# Substitutions in a nanobody against a Saccharomonospora DUF6416 protein

The starting design was a 112-residue nanobody (VHH) that did not settle into any reliable position on its target, a DUF6416 domain-containing protein from Saccharomonospora. All structures and binding effects described here were computed rather than measured.

Target sequence: MFADDDPVWEQHSGGRGHRDRPEWRCPDDLALAETFYGTVRGRAKVFLDVLIDHPGILLGVTDLHHLTGEDAFGTRRSVAGVVSGLHRAHRDSGRRYPFHWWGGDFVCYGMKPGVAELFRRAREGGAA

Starting nanobody: EVQLVESGGGLVQAGGSLRLSCVASGITIEYLPLAWYRQPPGNERDWVATIIRDYIRYADSVKGRFTVSRDNAKNTLYLQMNSLEPEDTATYYCWDNKNEIWGQGTLVTVSS

The predicted pose of the binder on its target:
Amino acid sequence: MFADDDPVWEQHSGGRGHRDRPEWRCPDDLALAETFYGTVRGRAKVFLDVLIDHPGILLGVTDLHHLTGEDAFGTRRSVAGVVSGLHRAHRDSGRRYPFHWWGGDFVCYGMKPGVAELFRRAREGGAA
Amino acid sequence: EVQLVESGGGLVQAGGSLRLSCVASGITIEYLPLAWYRQPPGNERDWVATIIRDYIRYADSVKGRFTVSRDNAKNTLYLQMNSLEPEDTATYYCWDNKNEIWGQGTLVTVSS
Repeated sequence: MFADDDPVWEQHSGGRGHRDRPEWRCPDDLALAETFYGTVRGRAKVFLDVLIDHPGILLGVTDLHHLTGEDAFGTRRSVAGVVSGLHRAHRDSGRRYPFHWWGGDFVCYGMKPGVAELFRRAREGGAA
Repeated sequence: EVQLVESGGGLVQAGGSLRLSCVASGITIEYLPLAWYRQPPGNERDWVATIIRDYIRYADSVKGRFTVSRDNAKNTLYLQMNSLEPEDTATYYCWDNKNEIWGQGTLVTVSS
């Protein structure tokens, strides 16, 4: 498990959404997180839930497949398709994505423990 | 300037071993997401292994035969290749995923 201040979080694959937007803050962004989480549906929500439940852990495509039992997480391309379902929620949030990713031919995803706690609270208390 | 320089390639007989090195400069590799790729002659570049701090994954074709390691003091990434097969013949590259930088590559030739 990587702590919130681990340098690894600054080494993720670069993305325009991460550079130009503020990070999610626990607890200050709880209302935004509730809206984000409530907007996301289907397999994209399953993806979020897996990250929320594995704070600070990097998860590759194979890990996502095993944890969910869903073929939608069986390949790099299929996971990228699932993640695209977060686009609207991300666009409307004004925040970075609530997770980090490392790209190329090997793909993995991770959520900082503090962001995972924020979204865990949003999931438990929110009605979006 | 960030640079990655591979070395240690050469000619080896099937069943043999080689250790490749990737020396980084301009960055500290301890937390850096690094990977080994290989390009067989006349083919596309294939993923071999990834290391992100303590997170390590291998392509199925090399599991159990190849081992990635890192020496933070020397700022060097290693690929130990054992039980080499002719199919392992390729130019091997180290890849910095954050900066999207390739090394120049080192050729490994495995003869029957």

Residues are numbered sequentially along each chain, without an antibody numbering scheme. Each trial was made on the best design so far, the incumbent, and compared with it.

## Trial 1: Y55->L

Consider Y55->L, in the binder's CDR2, which was predicted to worsen binding. Leucine kept the position hydrophobic while removing the ring and hydroxyl. Neither version docked convincingly, so no contacts could explain the difference.

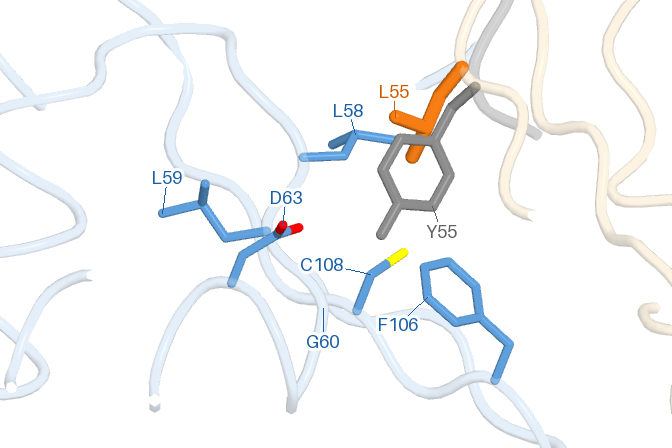
Y55->L near target L58, G60, D63 and F106, with the old side chain gray, the new one orange and target residues blue. Dashes in these pictures mark polar contacts in a single prediction; the discussion ignores those that don't recur across predictions.

## Trial 2: P33->L and Y55->R

When P33->L in CDR1 and Y55->R in CDR2 went in together, predicted affinity fell. One freed the backbone from proline's constraint and the other added a positive charge. The docking stayed uncertain, and neither could be blamed individually.

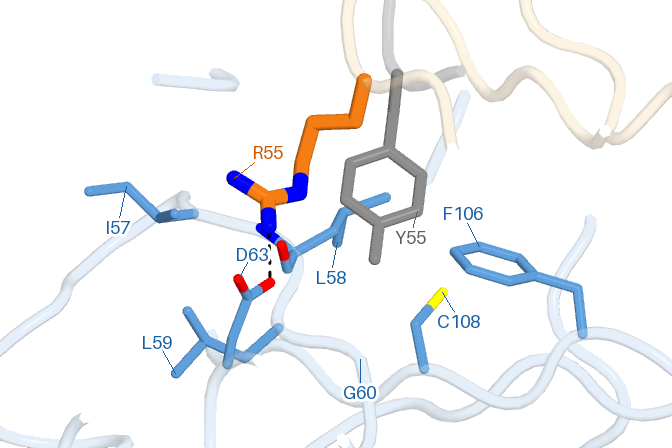
Y55->R near target L58, G60, D63 and F106.

## Trial 3: Y55->E

According to the prediction, Y55->E made the binder worse at holding the target. An acid in place of the ring also failed to give a dependable pose, leaving the loss without a structural explanation.

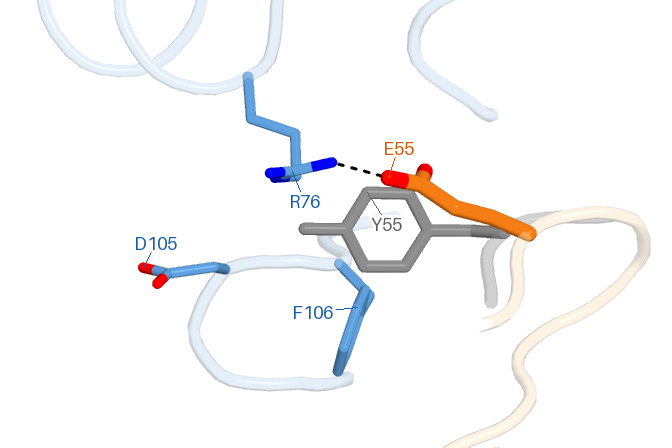
Y55->E near target R76, D105 and F106, with the old binder laid onto the new pose.

## Trial 4: R53->M

As far as predicted binding went, R53->M in CDR2 was detrimental. Methionine kept a long, flexible side chain without the charge. The charge may have mattered, but neither model was secure enough to identify a partner. The starting design remained the incumbent.

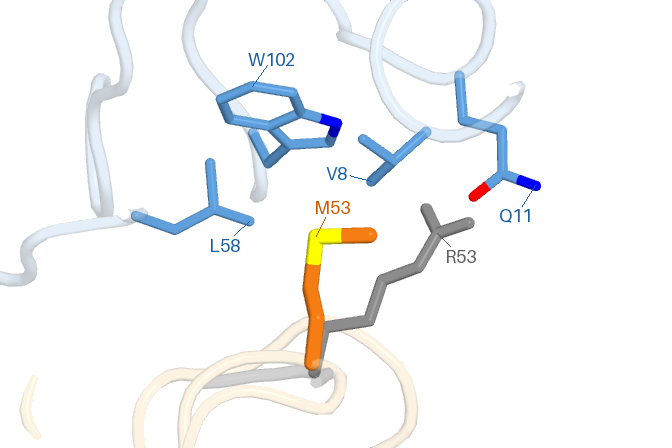
R53->M near target V8, Q11, L58 and W102, with the old binder laid onto the new pose.

## Trial 5: N97->E and K98->T

The CDR3 pair N97->E and K98->T greatly improved predicted binding, and a well-defined complex appeared. Binder E97 lay against target S13, W102 and G103, hydrogen bonding to S13 and the backbone of G103. Binder T98 rested on target Q11 and hydrogen bonded to both its side chain and its backbone.

Exposed loops offer unsatisfied polar groups, and these residues plausibly fixed CDR3 in place by pairing with them. This trial could not divide the credit, and both substitutions were carried forward.

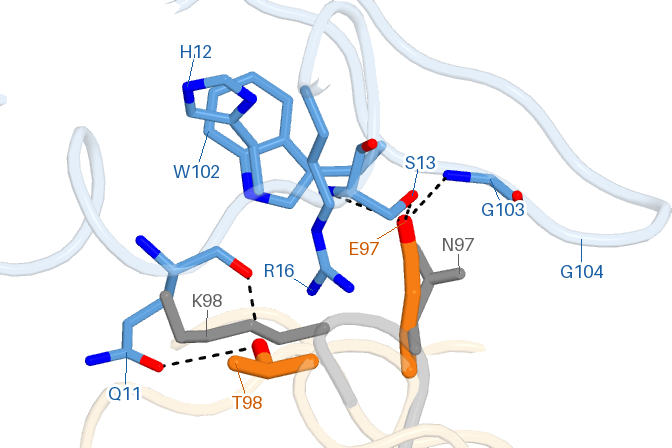
N97->E and K98->T beside target Q11, S13, W102 and G103.

## Trial 6: Y55->N

With Y55->N in the binder, predicted affinity rose. In the incumbent, the tyrosine had leaned on target L58, F106 and C108 and hydrogen bonded to D63 and the backbone of G60. Asparagine gave all that up and only grazed target F2.

The whole nanobody shifted, however. Its framework W47 met target R76 and V107, and its R57 gained a hydrogen bond to the backbone of target L58. Meanwhile binder Y31 left target P7, and binder Y37 lost its packing and backbone hydrogen bond with target D105. I would attribute the gain to this reseating. Simply removing the ring may not have been enough, since leucine and glutamate had fared poorly, albeit with the original CDR3. N55 was kept.

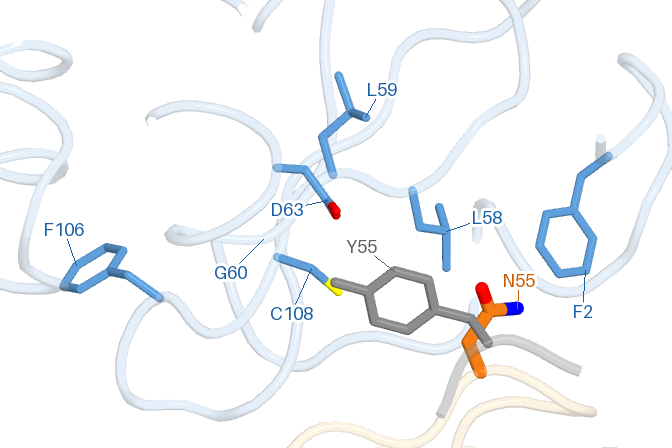
Y55->N among target F2, L58, G60, D63, F106 and C108.

## Trial 7: R53->V

In the prediction, R53->V left the binder far worse at holding the target. The arginine had lain against target F2 and formed a salt bridge with D6, whereas the valine variant had no trustworthy pose. Valine has neither the reach nor the charge for that pairing. Together with the earlier methionine result, this suggested that hydrophobicity alone was insufficient here.

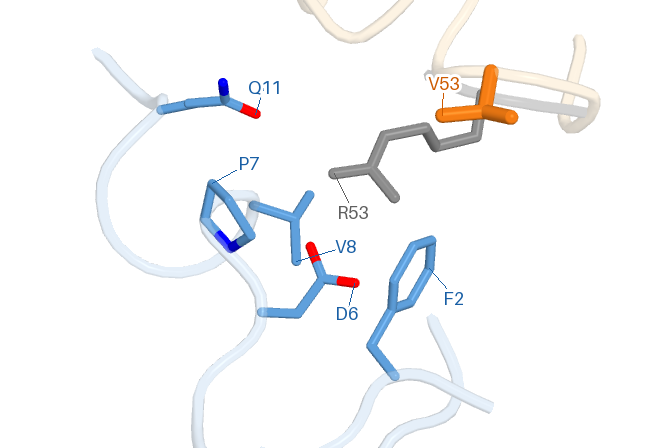
R53->V near target F2 and D6, with the variant laid onto the earlier design's pose.

## Trial 8: R57->P

For predicted binding, R57->P in CDR2 was severely detrimental. The arginine had stretched across target G60, V107 and C108, with a hydrogen bond to the backbone of L58 and a salt bridge to D63. With proline the docking became unreliable. Its small ring probably could not cover that surface, and it may also have distorted the binder's backbone.

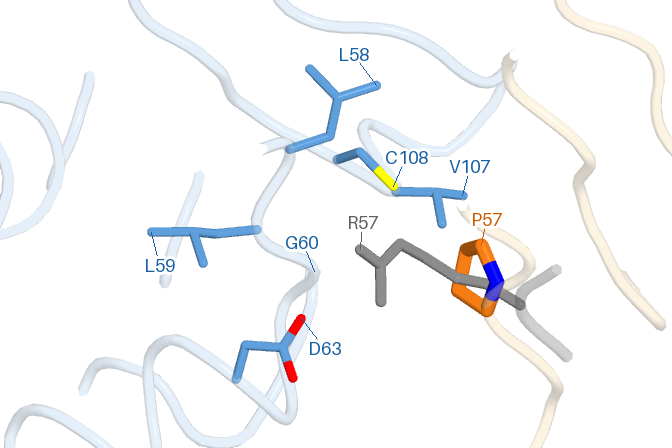
R57->P near target L58, G60, D63, V107 and C108.

## Trial 9: E100->I

Next came E100->I in CDR3, which left predicted binding about the same. Glutamate had formed a salt bridge with target R16, and isoleucine rested against that residue instead. Elsewhere, binder Y37 lost a hydrogen bond to target D105, and binder W95 lost touch with G104. Salt bridges can be worth little when they compete with water, and packing may have compensated here. The incumbent kept E100.

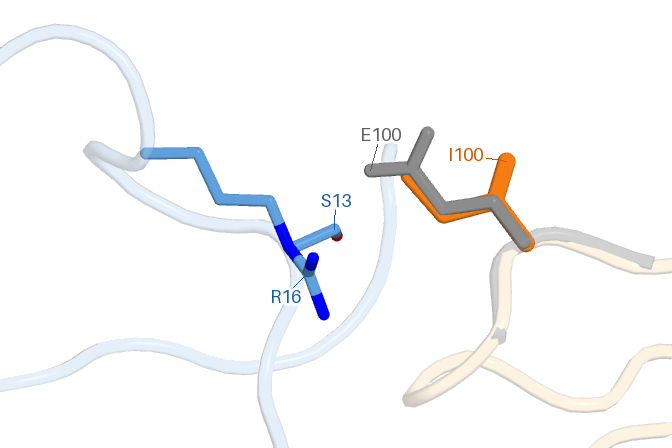
E100->I beside target S13 and R16.

## Trial 10: N99->R

When N99->R was put into CDR3, predicted affinity fell sharply. Neither residue made a persistent contact with the target. Binder Y37 lost its hydrogen bond to target D105 and binder R57 came off G60, but these changes hardly explained so large a drop. The asparagine may have helped shape the loop carrying E97 and T98.

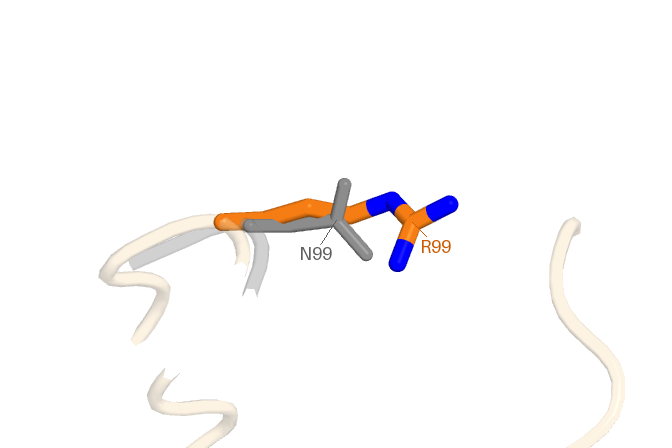
N99->R with the old binder laid onto the new pose and no target residue close enough to draw.

## Trial 11: T98->Y

By the prediction, T98->Y weakened the binder's hold on the target. Threonine had rested on target Q11, and tyrosine touched both Q11 and E10, while the hydrogen bond from binder Y37 to target D105 disappeared. Touching more of the target brought no benefit. A compact side chain may simply have fitted this loop better, though the contacts did not establish why.

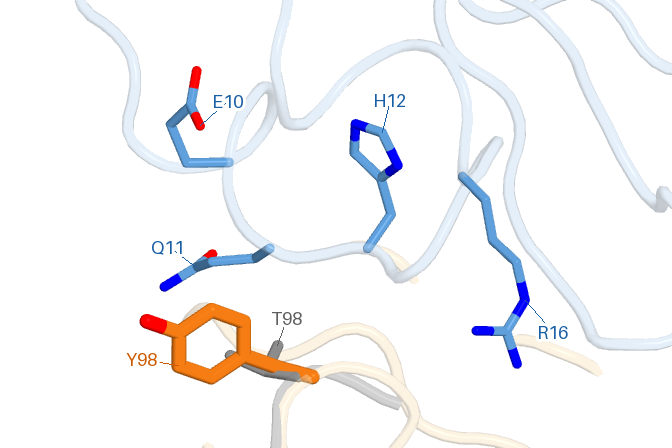
T98->Y beside target E10 and Q11.

## Trial 12: E97->F

In terms of computed binding, E97->F was highly detrimental. Glutamate had nestled among target H12, S13 and W102, hydrogen bonding to the S13 side chain and the backbones of S13 and G103. The phenylalanine variant could not be placed reliably. A bulky ring with no polar atoms presumably left those groups without a partner.

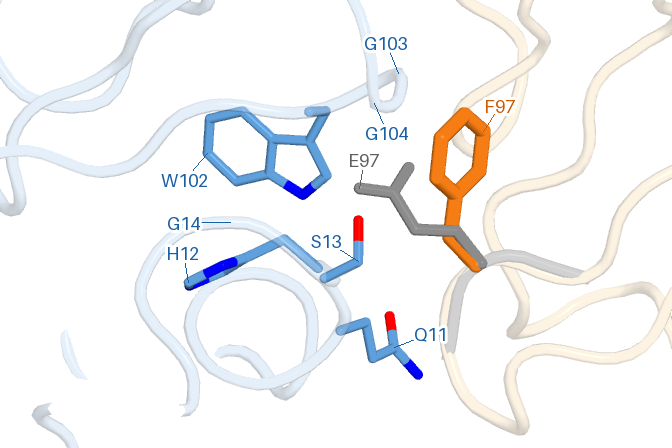
E97->F near target H12, S13, W102 and G103, with the variant laid onto the earlier design's pose.

## Trial 13: E97->N

Consider the reversion E97->N, which greatly worsened predicted binding. The same network with target S13 and G103 was at stake, and again no dependable pose remained. Asparagine can hydrogen bond, but it is shorter and neutral, so the site appeared to need glutamate's reach, its charge or both. This isolated E97 as essential to the modelled interface, since T98 and N55 could not sustain it without the glutamate.

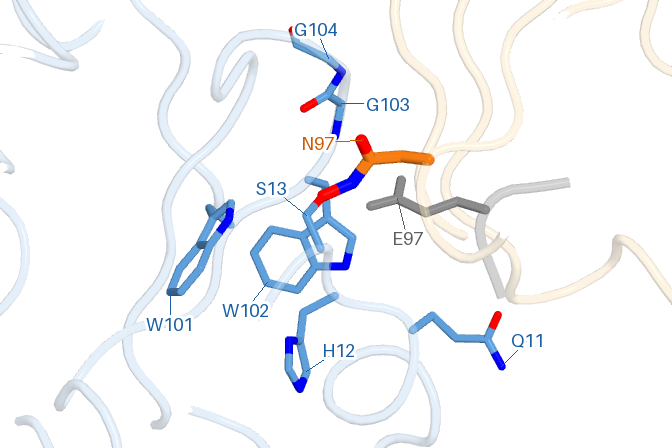
E97->N near target H12, S13, W102 and G103.

## Trial 14: R57->F

Putting R57->F into the binder raised predicted affinity substantially. Phenylalanine gave up the salt bridge to target D63 and the hydrogen bond to the L58 backbone. It kept the packing against G60, V107 and C108 and extended it to L58, while binder W95 lost contact with target G104.

This patch is largely nonpolar, and glycine leaves room for a flat ring to lie close. The arginine had probably been useful mainly as a cover for it, a job that phenylalanine did better and proline could not do. F57 was carried forward.

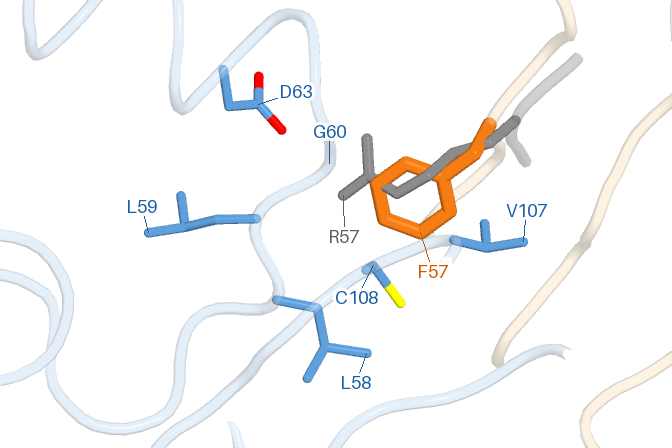
R57->F against target L58, G60, V107 and C108, with D63 nearby.

## Trial 15: I52->E

According to the prediction, I52->E in CDR2 made the binder much worse at holding the target. Isoleucine had sat against target L58 and W102, and with glutamate the complex lost its defined pose. Burying a carboxylate against those hydrophobic side chains would be costly, which was the likely cause.

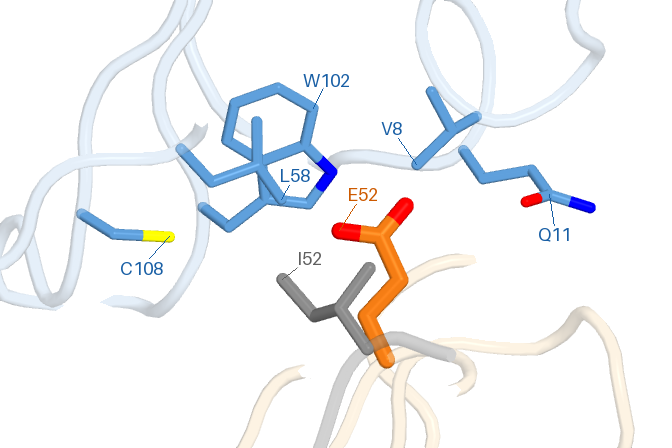
I52->E near target L58 and W102, with the variant laid onto the earlier design's pose.

## Trial 16: Y31->A

As far as predicted binding went, Y31->A in CDR1 was roughly neutral. Both tyrosine and alanine only brushed target Q11, so the ring apparently contributed little in this pose. The incumbent retained Y31.

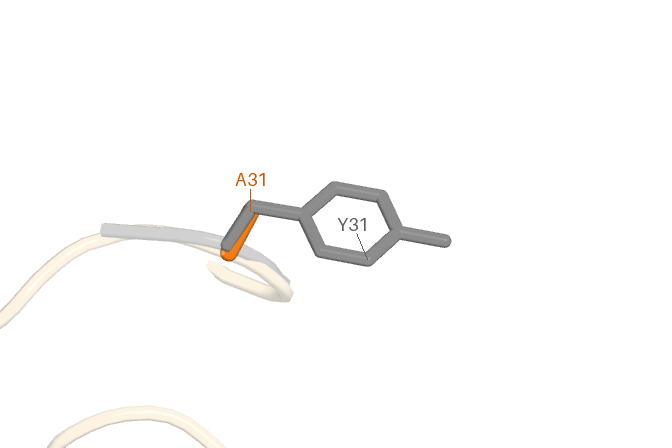
Y31->A, with no target residue close enough to draw.

## Trial 17: T98->Y and E100->K

The combination of T98->Y and E100->K worsened predicted binding. Tyrosine stayed against target Q11, but the hydrogen bond from the binder's backbone at 98 to target R16 was lost. Lysine gave up glutamate's packing and salt bridge with R16 and merely skimmed S13. Binder P33, W95 and E97 also lost their packing against target W102, G103 and H12, respectively.

Repulsion between lysine and R16 was plausible, but T98->Y had already been unfavorable alone, so the lysine's share was unknown. The incumbent stood.

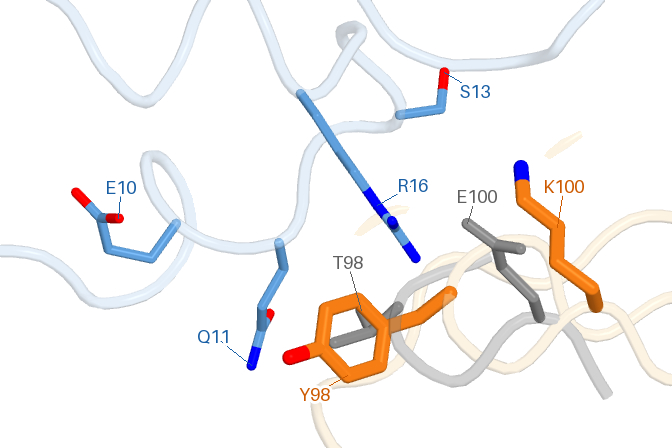
T98->Y and E100->K near target E10, Q11, S13 and R16.

## Trial 18: I52->Q and R53->Q

When I52->Q and R53->Q were introduced together, predicted affinity dropped steeply. The variant had no credible pose to replace isoleucine's contact with target L58 and W102, or arginine's with F2 and D6. Glutamine offers neither a nonpolar tip nor a positive charge. Both positions had been sensitive individually, so either substitution could have been responsible.

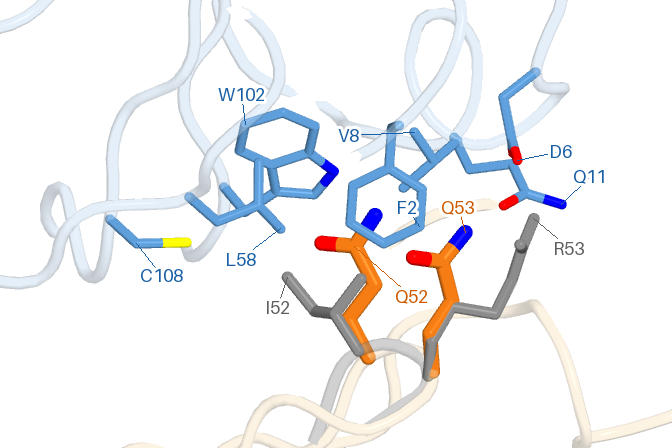
I52->Q and R53->Q near target F2, D6, L58 and W102, with the variant laid onto the earlier design's pose.

## The final design

The best design came from trial 14 and carried Y55->N, R57->F, N97->E and K98->T. It was predicted to bind far better than the start, with a confidently modelled interface.

Final nanobody: EVQLVESGGGLVQAGGSLRLSCVASGITIEYLPLAWYRQPPGNERDWVATIIRDNIFYADSVKGRFTVSRDNAKNTLYLQMNSLEPEDTATYYCWDETNEIWGQGTLVTVSS

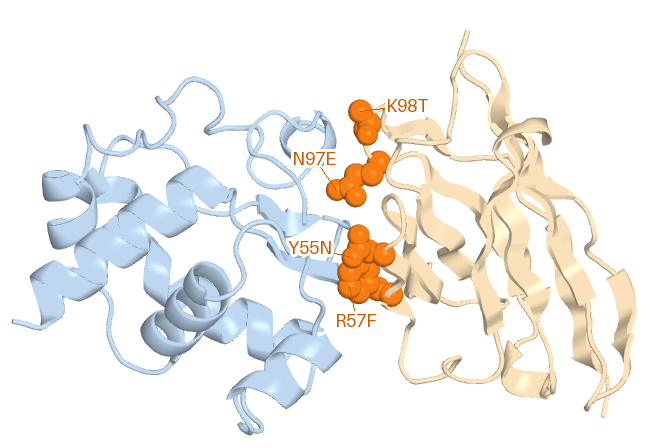
The whole final complex, with the target pale blue, the binder pale orange and the side chains that differ from the start as orange spheres.

## What this target wants from a binder

The predictions favored a hydrophobic CDR2 surface over target L58, G60, W102, V107 and C108, with an aromatic ring at binder position 57 and an aliphatic side chain at 52. Beside it, they favored arginine at 53 to reach target F2 and D6. Asparagine was preferred to tyrosine at 55 and ended up against target L58.

In CDR3, they favored glutamate at 97 to hydrogen bond with target S13 and G103, compact threonine at 98 against Q11, and asparagine over arginine at 99 despite its lack of steady contacts. Position 100 accepted glutamate or isoleucine against target R16, and position 31 tolerated losing its ring. Further contacts, not tested individually, came from binder P33 with target Q11 and W102, W47 with R76 and V107, T50 with V107, K63 with T62, and W95 with G103.

The predictions argued against an acid at 52, loss of the positive charge at 53, proline at 57, a shorter neutral or aromatic residue at 97, and a large ring at 98. They favored matching each side chain to its patch of the target, even where that meant giving up a salt bridge.